Interviewer: What is the target, and where does the binder meet it?

Designer: It is a protein annotated as a serine/threonine kinase from an unclassified Caudoviricetes phage, possibly just one domain of it. The site combines a loop near the N-terminus, a helix with exposed leucines, and a neighbouring helix with the loop that follows it. Every structure and outcome here comes from computer prediction, not laboratory measurement.

Interviewer: The target sequence is MANTAHFKDAEFKCKHCGEVKLDQQLVSLLELVRLRFGKPVVVTSGYRCEEHNANVGGAKKSKHILGIAADIKVKGVQPSAVFDFLDDTFPNCYGIGLYSGWVHIDVRQDKARWG

The starting design, a 94-residue minibinder, is MKKLSKKERKLAKRFRKLYKNHDKFKKTKRFIKLDLKVSESEKMRKVLLDVVVDFAKNGPSKKGNKKFYKKLLKFSKEDQEALLATFVFFILNQ

Backbone model:
């Protein structure tokens, strides 16, 4: 269900097993990011199967395993600007993590911030 | 009482038609062209972002819809169509 105007399911597939799990709310958030900055949004990591998640050192309860998380880069936009937009827009929900080269976003039911 | 103007009612009628026909229209070259038109315009992106964020936070509302239609009236007919079509796309989560 990720066939929106700017995202395809294949962008979120696990790099190990090739399968995809993808929550539509996540795609909607990524569309908002693209709309805000007017630049390509690159999904560097989407769904991870349990084996792939372990191989890349991901947390056992990683939201990437549930298909509700993405690590993203926005061409020409600092990760902190993407983080600030998401945090300002949705101050009371979602998991948002700031890294030196990307932002993690997930559609968890509670709130989490790191970075 | 804050009723829709005649011009705003025409936009609301167009919105409902786009909403009703969304599943077929989203697959057309016409929709893709309209979507690109919004994507390429900072001014149009800002208008769309404002209404989509308001919708996400507050749900559908007559006040929010009227505010959006009022802004649309400042655009050409083609740009009005583009903003309406892309807003419909956003709220249907397609």

How do they fit together?

Designer: The binder's third helix lays Leu48, Leu49 and Val52 over target Leu32 and Leu35. From its fifth helix, Phe89 meets target Thr4 and Ala5, and Phe90 meets target Leu32. From its second, Asp35 and Ser39 hydrogen-bond to target His6 and Arg34 respectively. This design is the baseline until a variant beats it.

Interviewer: If F89R is made, does binding suffer?

Designer: No, predicted binding improves, and this becomes the baseline. The contacts don't explain why. Phe89 packs against target Thr4 and Ala5, whereas arginine only grazes Thr4, Ser28 and Glu31. Binder Asp35 and Leu36 settle against target Ala5, but several hydrogen bonds go, and Asp35 approaches the like charge of target Glu31.

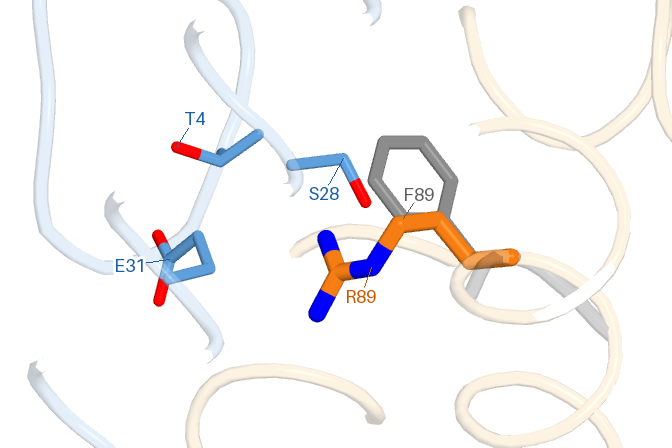
F89R beside target Thr4, Ser28 and Glu31, with the old side chain gray, the new one orange and target residues blue. Only one of the repeated predictions is pictured each time, with dashes for its possible hydrogen bonds; the discussion ignores those that don't recur across predictions.

Interviewer: Is S39E/L48D/R89G predicted to strengthen or weaken binding?

Designer: To weaken it greatly, leaving no reliable pose. In the baseline, Ser39 hydrogen-bonds to target His6 and Leu48 rests on target Leu35. Aspartate suits a leucine patch poorly, and glycine can destabilize a helix, but no single substitution can be blamed.

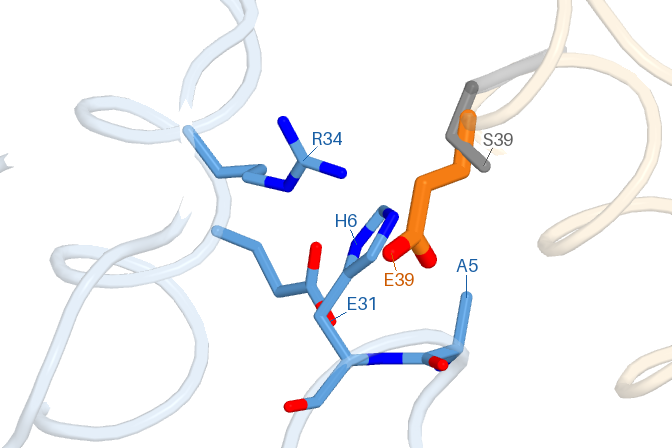
S39E with target Ala5, His6, Glu31 and Arg34.

Interviewer: Is binding lost with K57M/N93H/Q94R?

Designer: Yes, predicted binding declines steeply, and the binder can't be placed with confidence. Lys57 forms a salt bridge with target Asp88, which methionine cannot do. Asn93 and Gln94, both near target Ser28, change too, so the bridge is only one suspect.

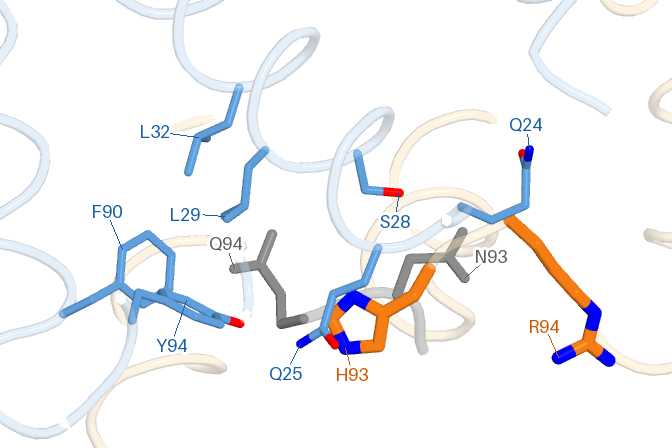
N93H and Q94R near target Gln25, Ser28, Phe90 and Tyr94.

Interviewer: Is L36E bad news for binding?

Designer: Yes, very bad news in the prediction, with no dependable pose. Binder Leu36, on the second helix, packs against target Ala5. A carboxylate is probably a poor neighbour for that methyl group.

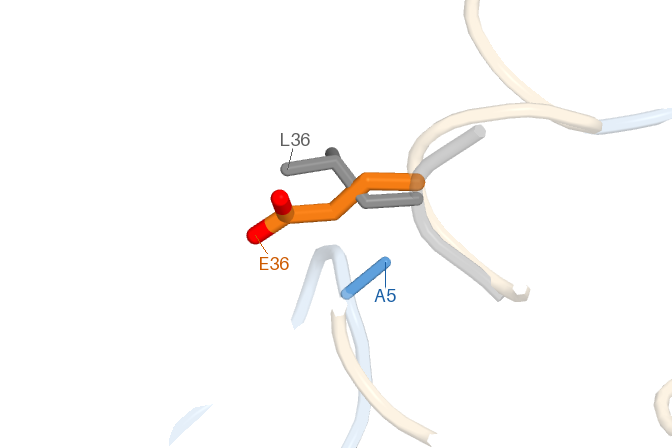
L36E beside target Ala5.

Interviewer: Would binding suffer with L49F/A56N/F90L?

Designer: Yes, it is predicted to suffer badly, and the pose becomes uncertain. Leu49 lies against target Leu35, Arg36 and Phe85, Ala56 against the target's Phe90, and the binder's Phe90 against target Glu31, Leu32 and Leu35. Reshaping all of these together plausibly spoils the hydrophobic fit.

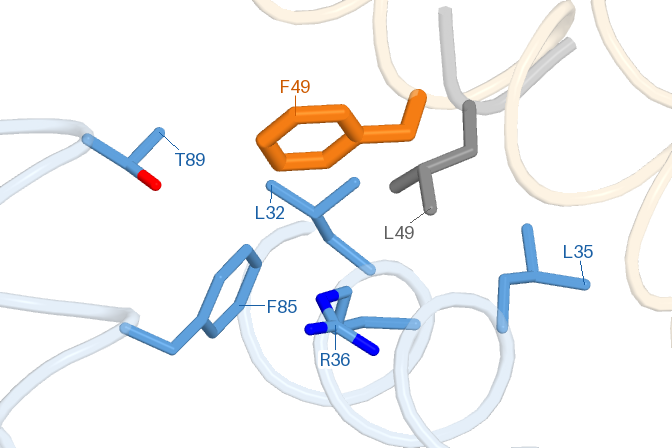
L49F among target Leu32, Leu35, Arg36 and Phe85.

Interviewer: Does S39Y strengthen or weaken binding?

Designer: It is predicted to strengthen it greatly, and it joins F89R in the baseline. Serine only hydrogen-bonds to target His6. Tyrosine packs against His6, Arg34 and Leu35 and hydrogen-bonds to both the side chain and backbone of Glu31. Binder Arg45 also regains its bond to the target Leu35 backbone. A ring tipped with a hydroxyl seems well suited to this partly greasy, partly polar spot.

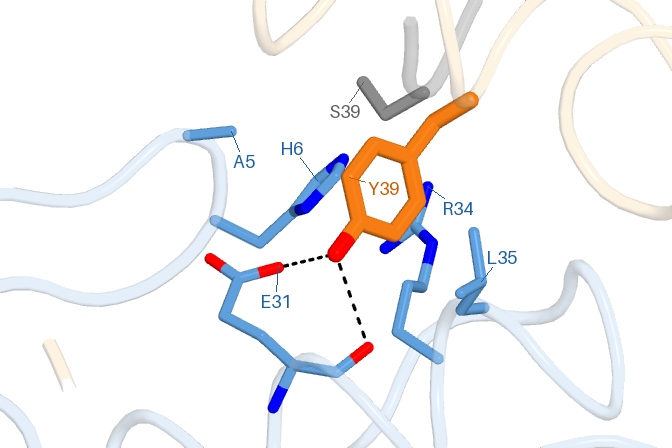
S39Y with target His6, Glu31, Arg34 and Leu35.

Interviewer: Is binding lost with Y39L/L49I/N93S?

Designer: Yes, modelled binding falls sharply. Leu39 touches only target Leu35 and cannot make tyrosine's bonds to Glu31. Ile49 adds target Leu32, and Ser93 trades packing on target Gln25 for a hydrogen bond to Ser28. Losing the tyrosine is a likely cause, though this variant doesn't isolate it.

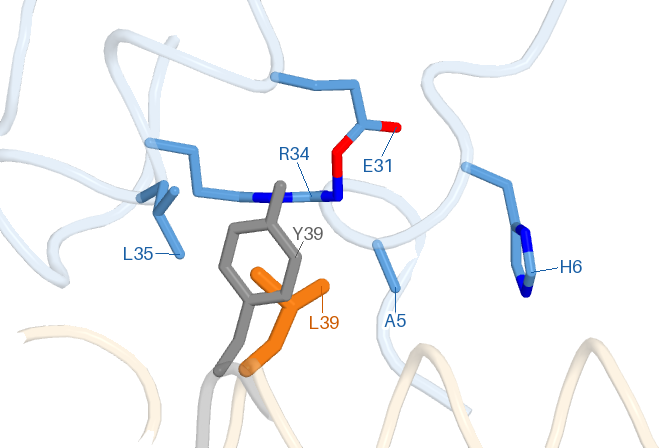
Y39L with target His6, Glu31, Arg34 and Leu35.

Interviewer: Is K26D/L36R/R89Q good or bad news?

Designer: Very bad news for predicted binding. Binder position 26 has no lasting contact before or after. Arg36 gives up the leucine's contact with target Ala5, and Gln89 the arginine's with target Glu31. Tyr39 also loses its bonds to Glu31, which new hydrogen bonds elsewhere apparently don't make up for.

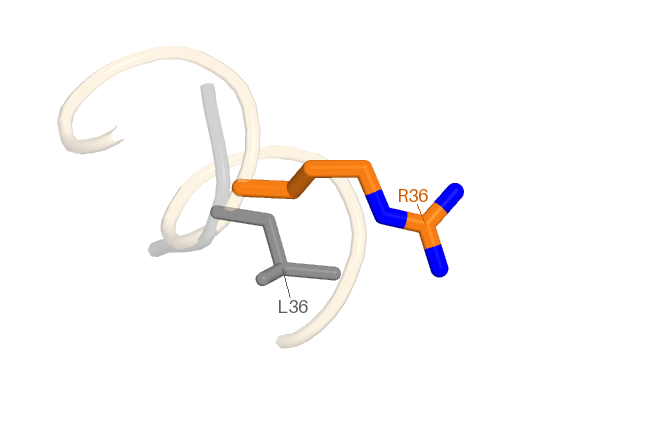
L36R, with no target residue close enough to draw.

Interviewer: If D35M is made, does binding suffer?

Designer: Yes, heavily, according to the prediction. Binder Asp35 only brushes target Ala5, while methionine packs against it. Meanwhile Arg89 leaves target Glu31 and hydrogen-bonds to Gln24 and Ser28. That rearrangement may matter, but the contacts don't account for so large a drop.

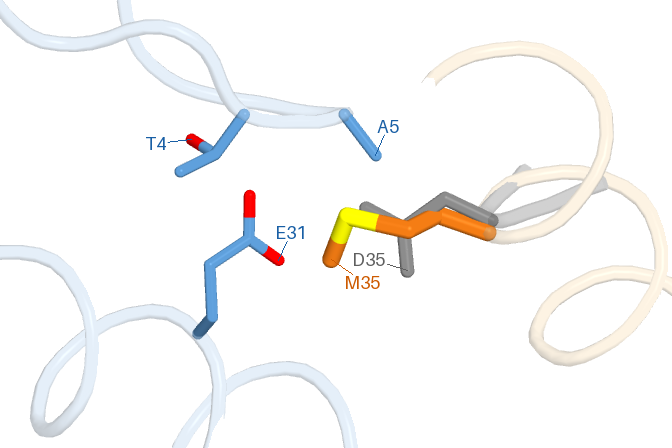
D35M near target Thr4, Ala5 and Glu31.

Interviewer: Is F90Y predicted to strengthen or weaken binding?

Designer: To weaken it. The binder's ring still packs against target Glu31, Leu32 and Leu35, and the added hydroxyl bonds to the backbone of Glu31 and Leu32. Perhaps those bonds don't repay the cost of burying a polar group among leucines.

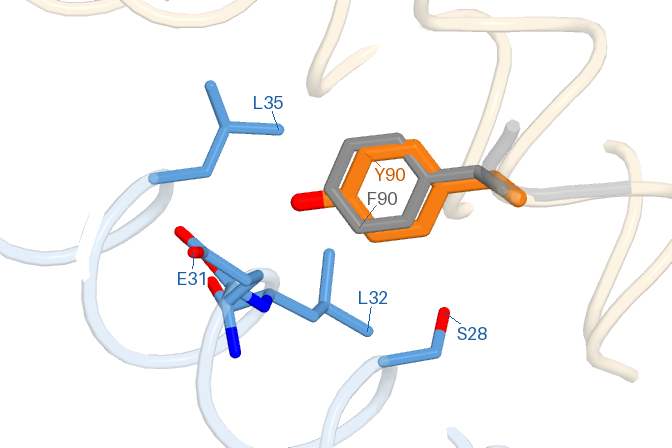
F90Y against target Glu31, Leu32 and Leu35.

Interviewer: Is binding lost with L49I alone?

Designer: Yes, predicted binding declines markedly. Isoleucine keeps target Leu35 and Arg36 but exchanges Phe85 for Leu32. Elsewhere, Tyr39 loses its bonds to target Glu31, and binder Leu36 leaves target Ala5. Branching closer to the backbone may change how the helix sits, with effects across the interface.

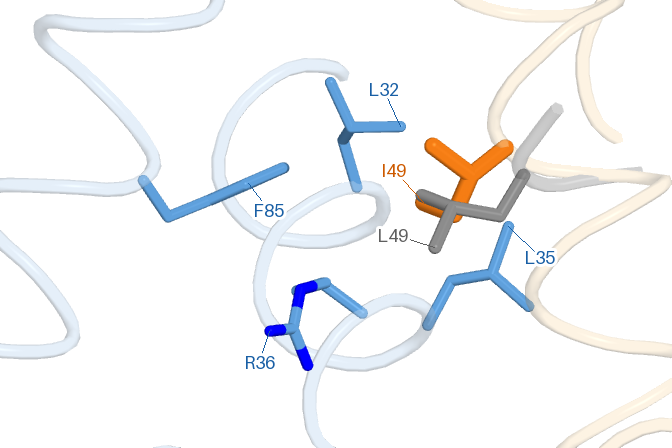
L49I among target Leu32, Leu35, Arg36 and Phe85.

Interviewer: Is V53K/A56K/R89Q bad news?

Designer: Yes, predicted binding is far poorer, with no trustworthy pose. Val53 packs against target Phe85 and Thr89, and Ala56 against target Phe90. Long, charged lysines probably fit badly in those close quarters, although the loss of Arg89 from beside target Glu31 could contribute.

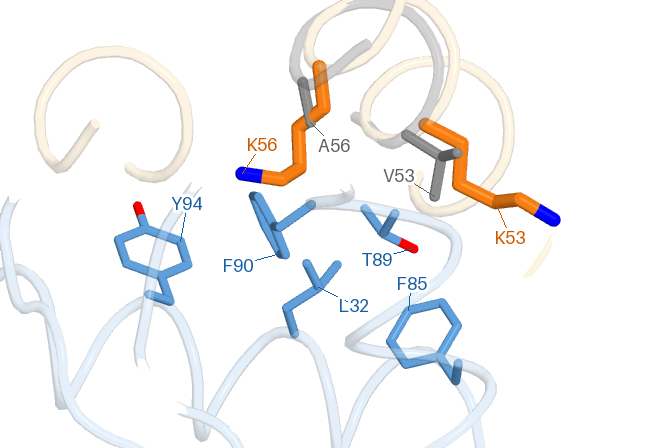
V53K and A56K near target Phe85, Thr89 and Phe90.

Interviewer: Would D79E make binding suffer?

Designer: No, it is expected to hold about steady, and the baseline stays. Neither acid at this fifth-helix position makes lasting contact with the target, and the charge is unchanged.

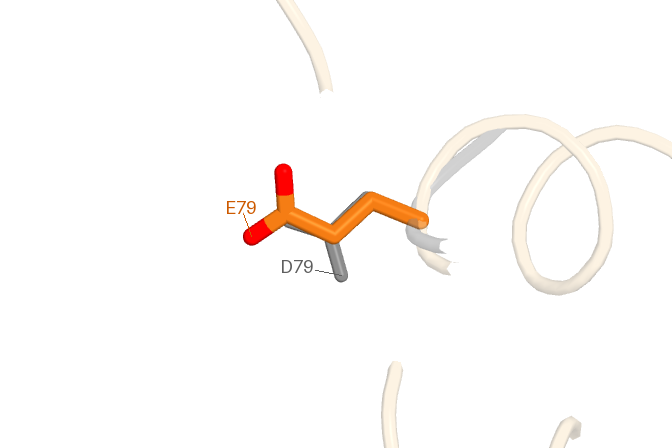
D79E, with no target residue near enough to show.

Interviewer: Does Y39W strengthen or weaken binding?

Designer: It is predicted to weaken it greatly. Tryptophan packs on target Leu32 and Leu35, giving up His6, Arg34 and the bonds to Glu31. The whole binder shifts, and Arg45 loses its bond to the target backbone. A larger ring apparently cannot replace tyrosine's shape and hydroxyl.

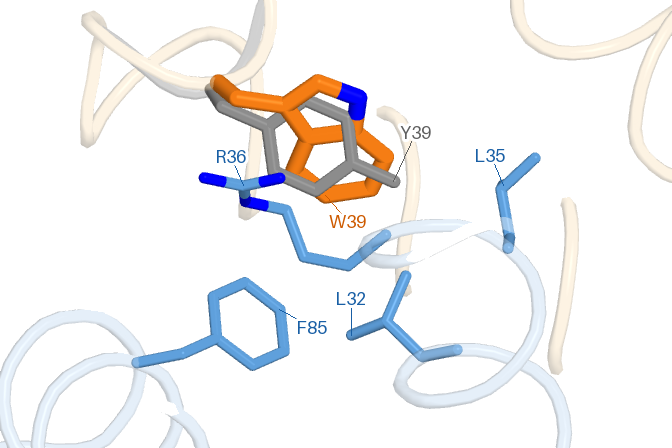
Y39W with target Leu32, Leu35, Arg36 and Phe85.

Interviewer: Is binding lost with D35M/L36K/R89F?

Designer: No, the prediction shows a gain, and all three enter the baseline. Binder Met35 packs against target Thr4, Ala5 and Glu31, and Lys36 keeps the Ala5 contact. Phe89, the original residue, covers target Thr4, Ser28 and Glu31, where arginine met only Glu31. Binder Ile32 and Tyr39 also gain contacts with the target's N-terminal loop. D35M alone fares badly and F89R helps earlier, so these positions seem to depend on their neighbours, and the credit belongs to the combination.

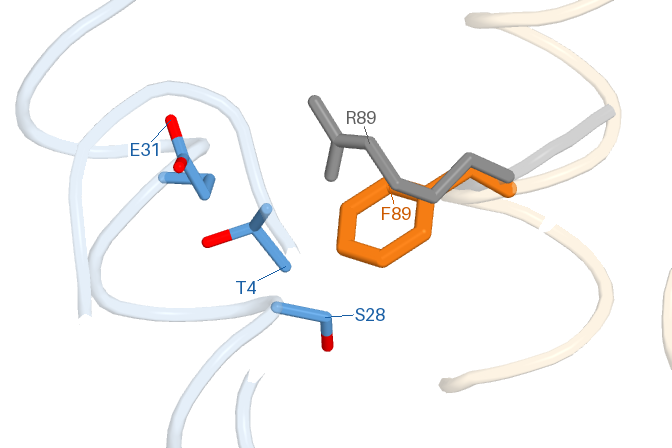
R89F beside target Thr4, Ser28 and Glu31.

Interviewer: Is F90M bad news for binding?

Designer: Yes, it lowers predicted binding. Methionine keeps target Glu31 and Leu32 but no longer reaches Leu35. A flexible chain probably fills this space less well than a flat, nonpolar ring.

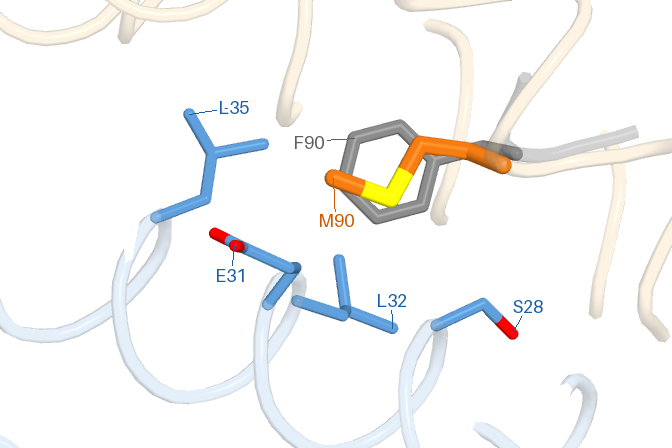
F90M with target Ser28, Glu31, Leu32 and Leu35.

Interviewer: If Y39W is made on this baseline, does binding suffer?

Designer: Yes, severely, in the prediction. This time tryptophan stays against target His6, Arg34 and Leu35, but it merely packs on Glu31 without hydrogen bonding, and binder Met35 loses touch with Glu31. That strengthens the inference that tyrosine's hydroxyl matters.

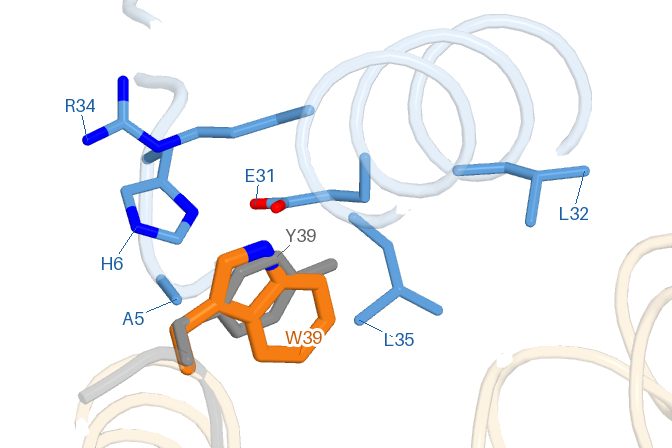
Y39W among target His6, Glu31, Arg34 and Leu35.

Interviewer: Is L49F alone predicted to strengthen or weaken binding?

Designer: To weaken it. Phenylalanine keeps target Leu35, Arg36 and Phe85 and adds Leu32. However, binder Val52 loses target Leu32, and Val53 loses target Phe85 and Thr89. Like isoleucine, it seems to gain a contact while unsettling others.

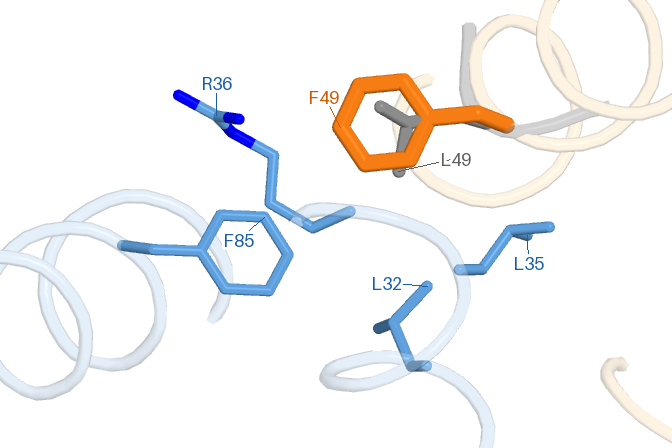
L49F against target Leu32, Leu35, Arg36 and Phe85.

Interviewer: Which design comes out best?

Designer: The one carrying D35M/L36K/S39Y, with Phe89 restored. It is predicted to bind far better than the start, and its modelled interface is confident.

Its sequence is MKKLSKKERKLAKRFRKLYKNHDKFKKTKRFIKLMKKVYESEKMRKVLLDVVVDFAKNGPSKKGNKKFYKKLLKFSKEDQEALLATFVFFILNQ

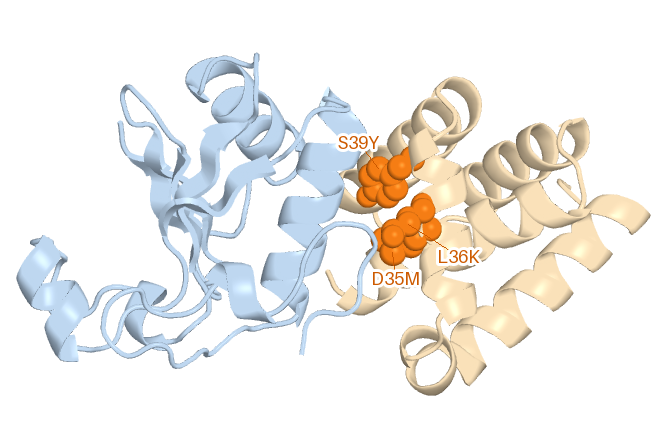
The final complex, with the target pale blue, the binder pale orange and side chains that differ from the start as orange spheres.

Interviewer: So what does this target want from a binder?

Designer: The predictions favor a closely fitted hydrophobic face over target Leu32, Leu35, Phe85 and Phe90, supplied by binder Leu48, Leu49, Val52, Val53, Ala56 and Phe90. Shape counts: leucine does better than isoleucine or phenylalanine at binder position 49, and phenylalanine better than tyrosine or methionine at 90.

Their clearest preference is tyrosine at binder position 39, with its ring against target His6, Arg34 and Leu35 and its hydroxyl bonded to Glu31. Binder Met35, Lys36 and Phe89 work as a set around target Thr4, Ala5 and Glu31. At the edges, the best design keeps Arg45 bonded to the target Leu35 backbone and Lys57 paired with target Asp88, though neither is tested alone.

The predictions argue against glutamate at binder position 36, tryptophan at 39, Met35 without its accompanying substitutions and, less certainly, new charges on the hydrophobic face. They also discourage adding a contact at the expense of those already in place.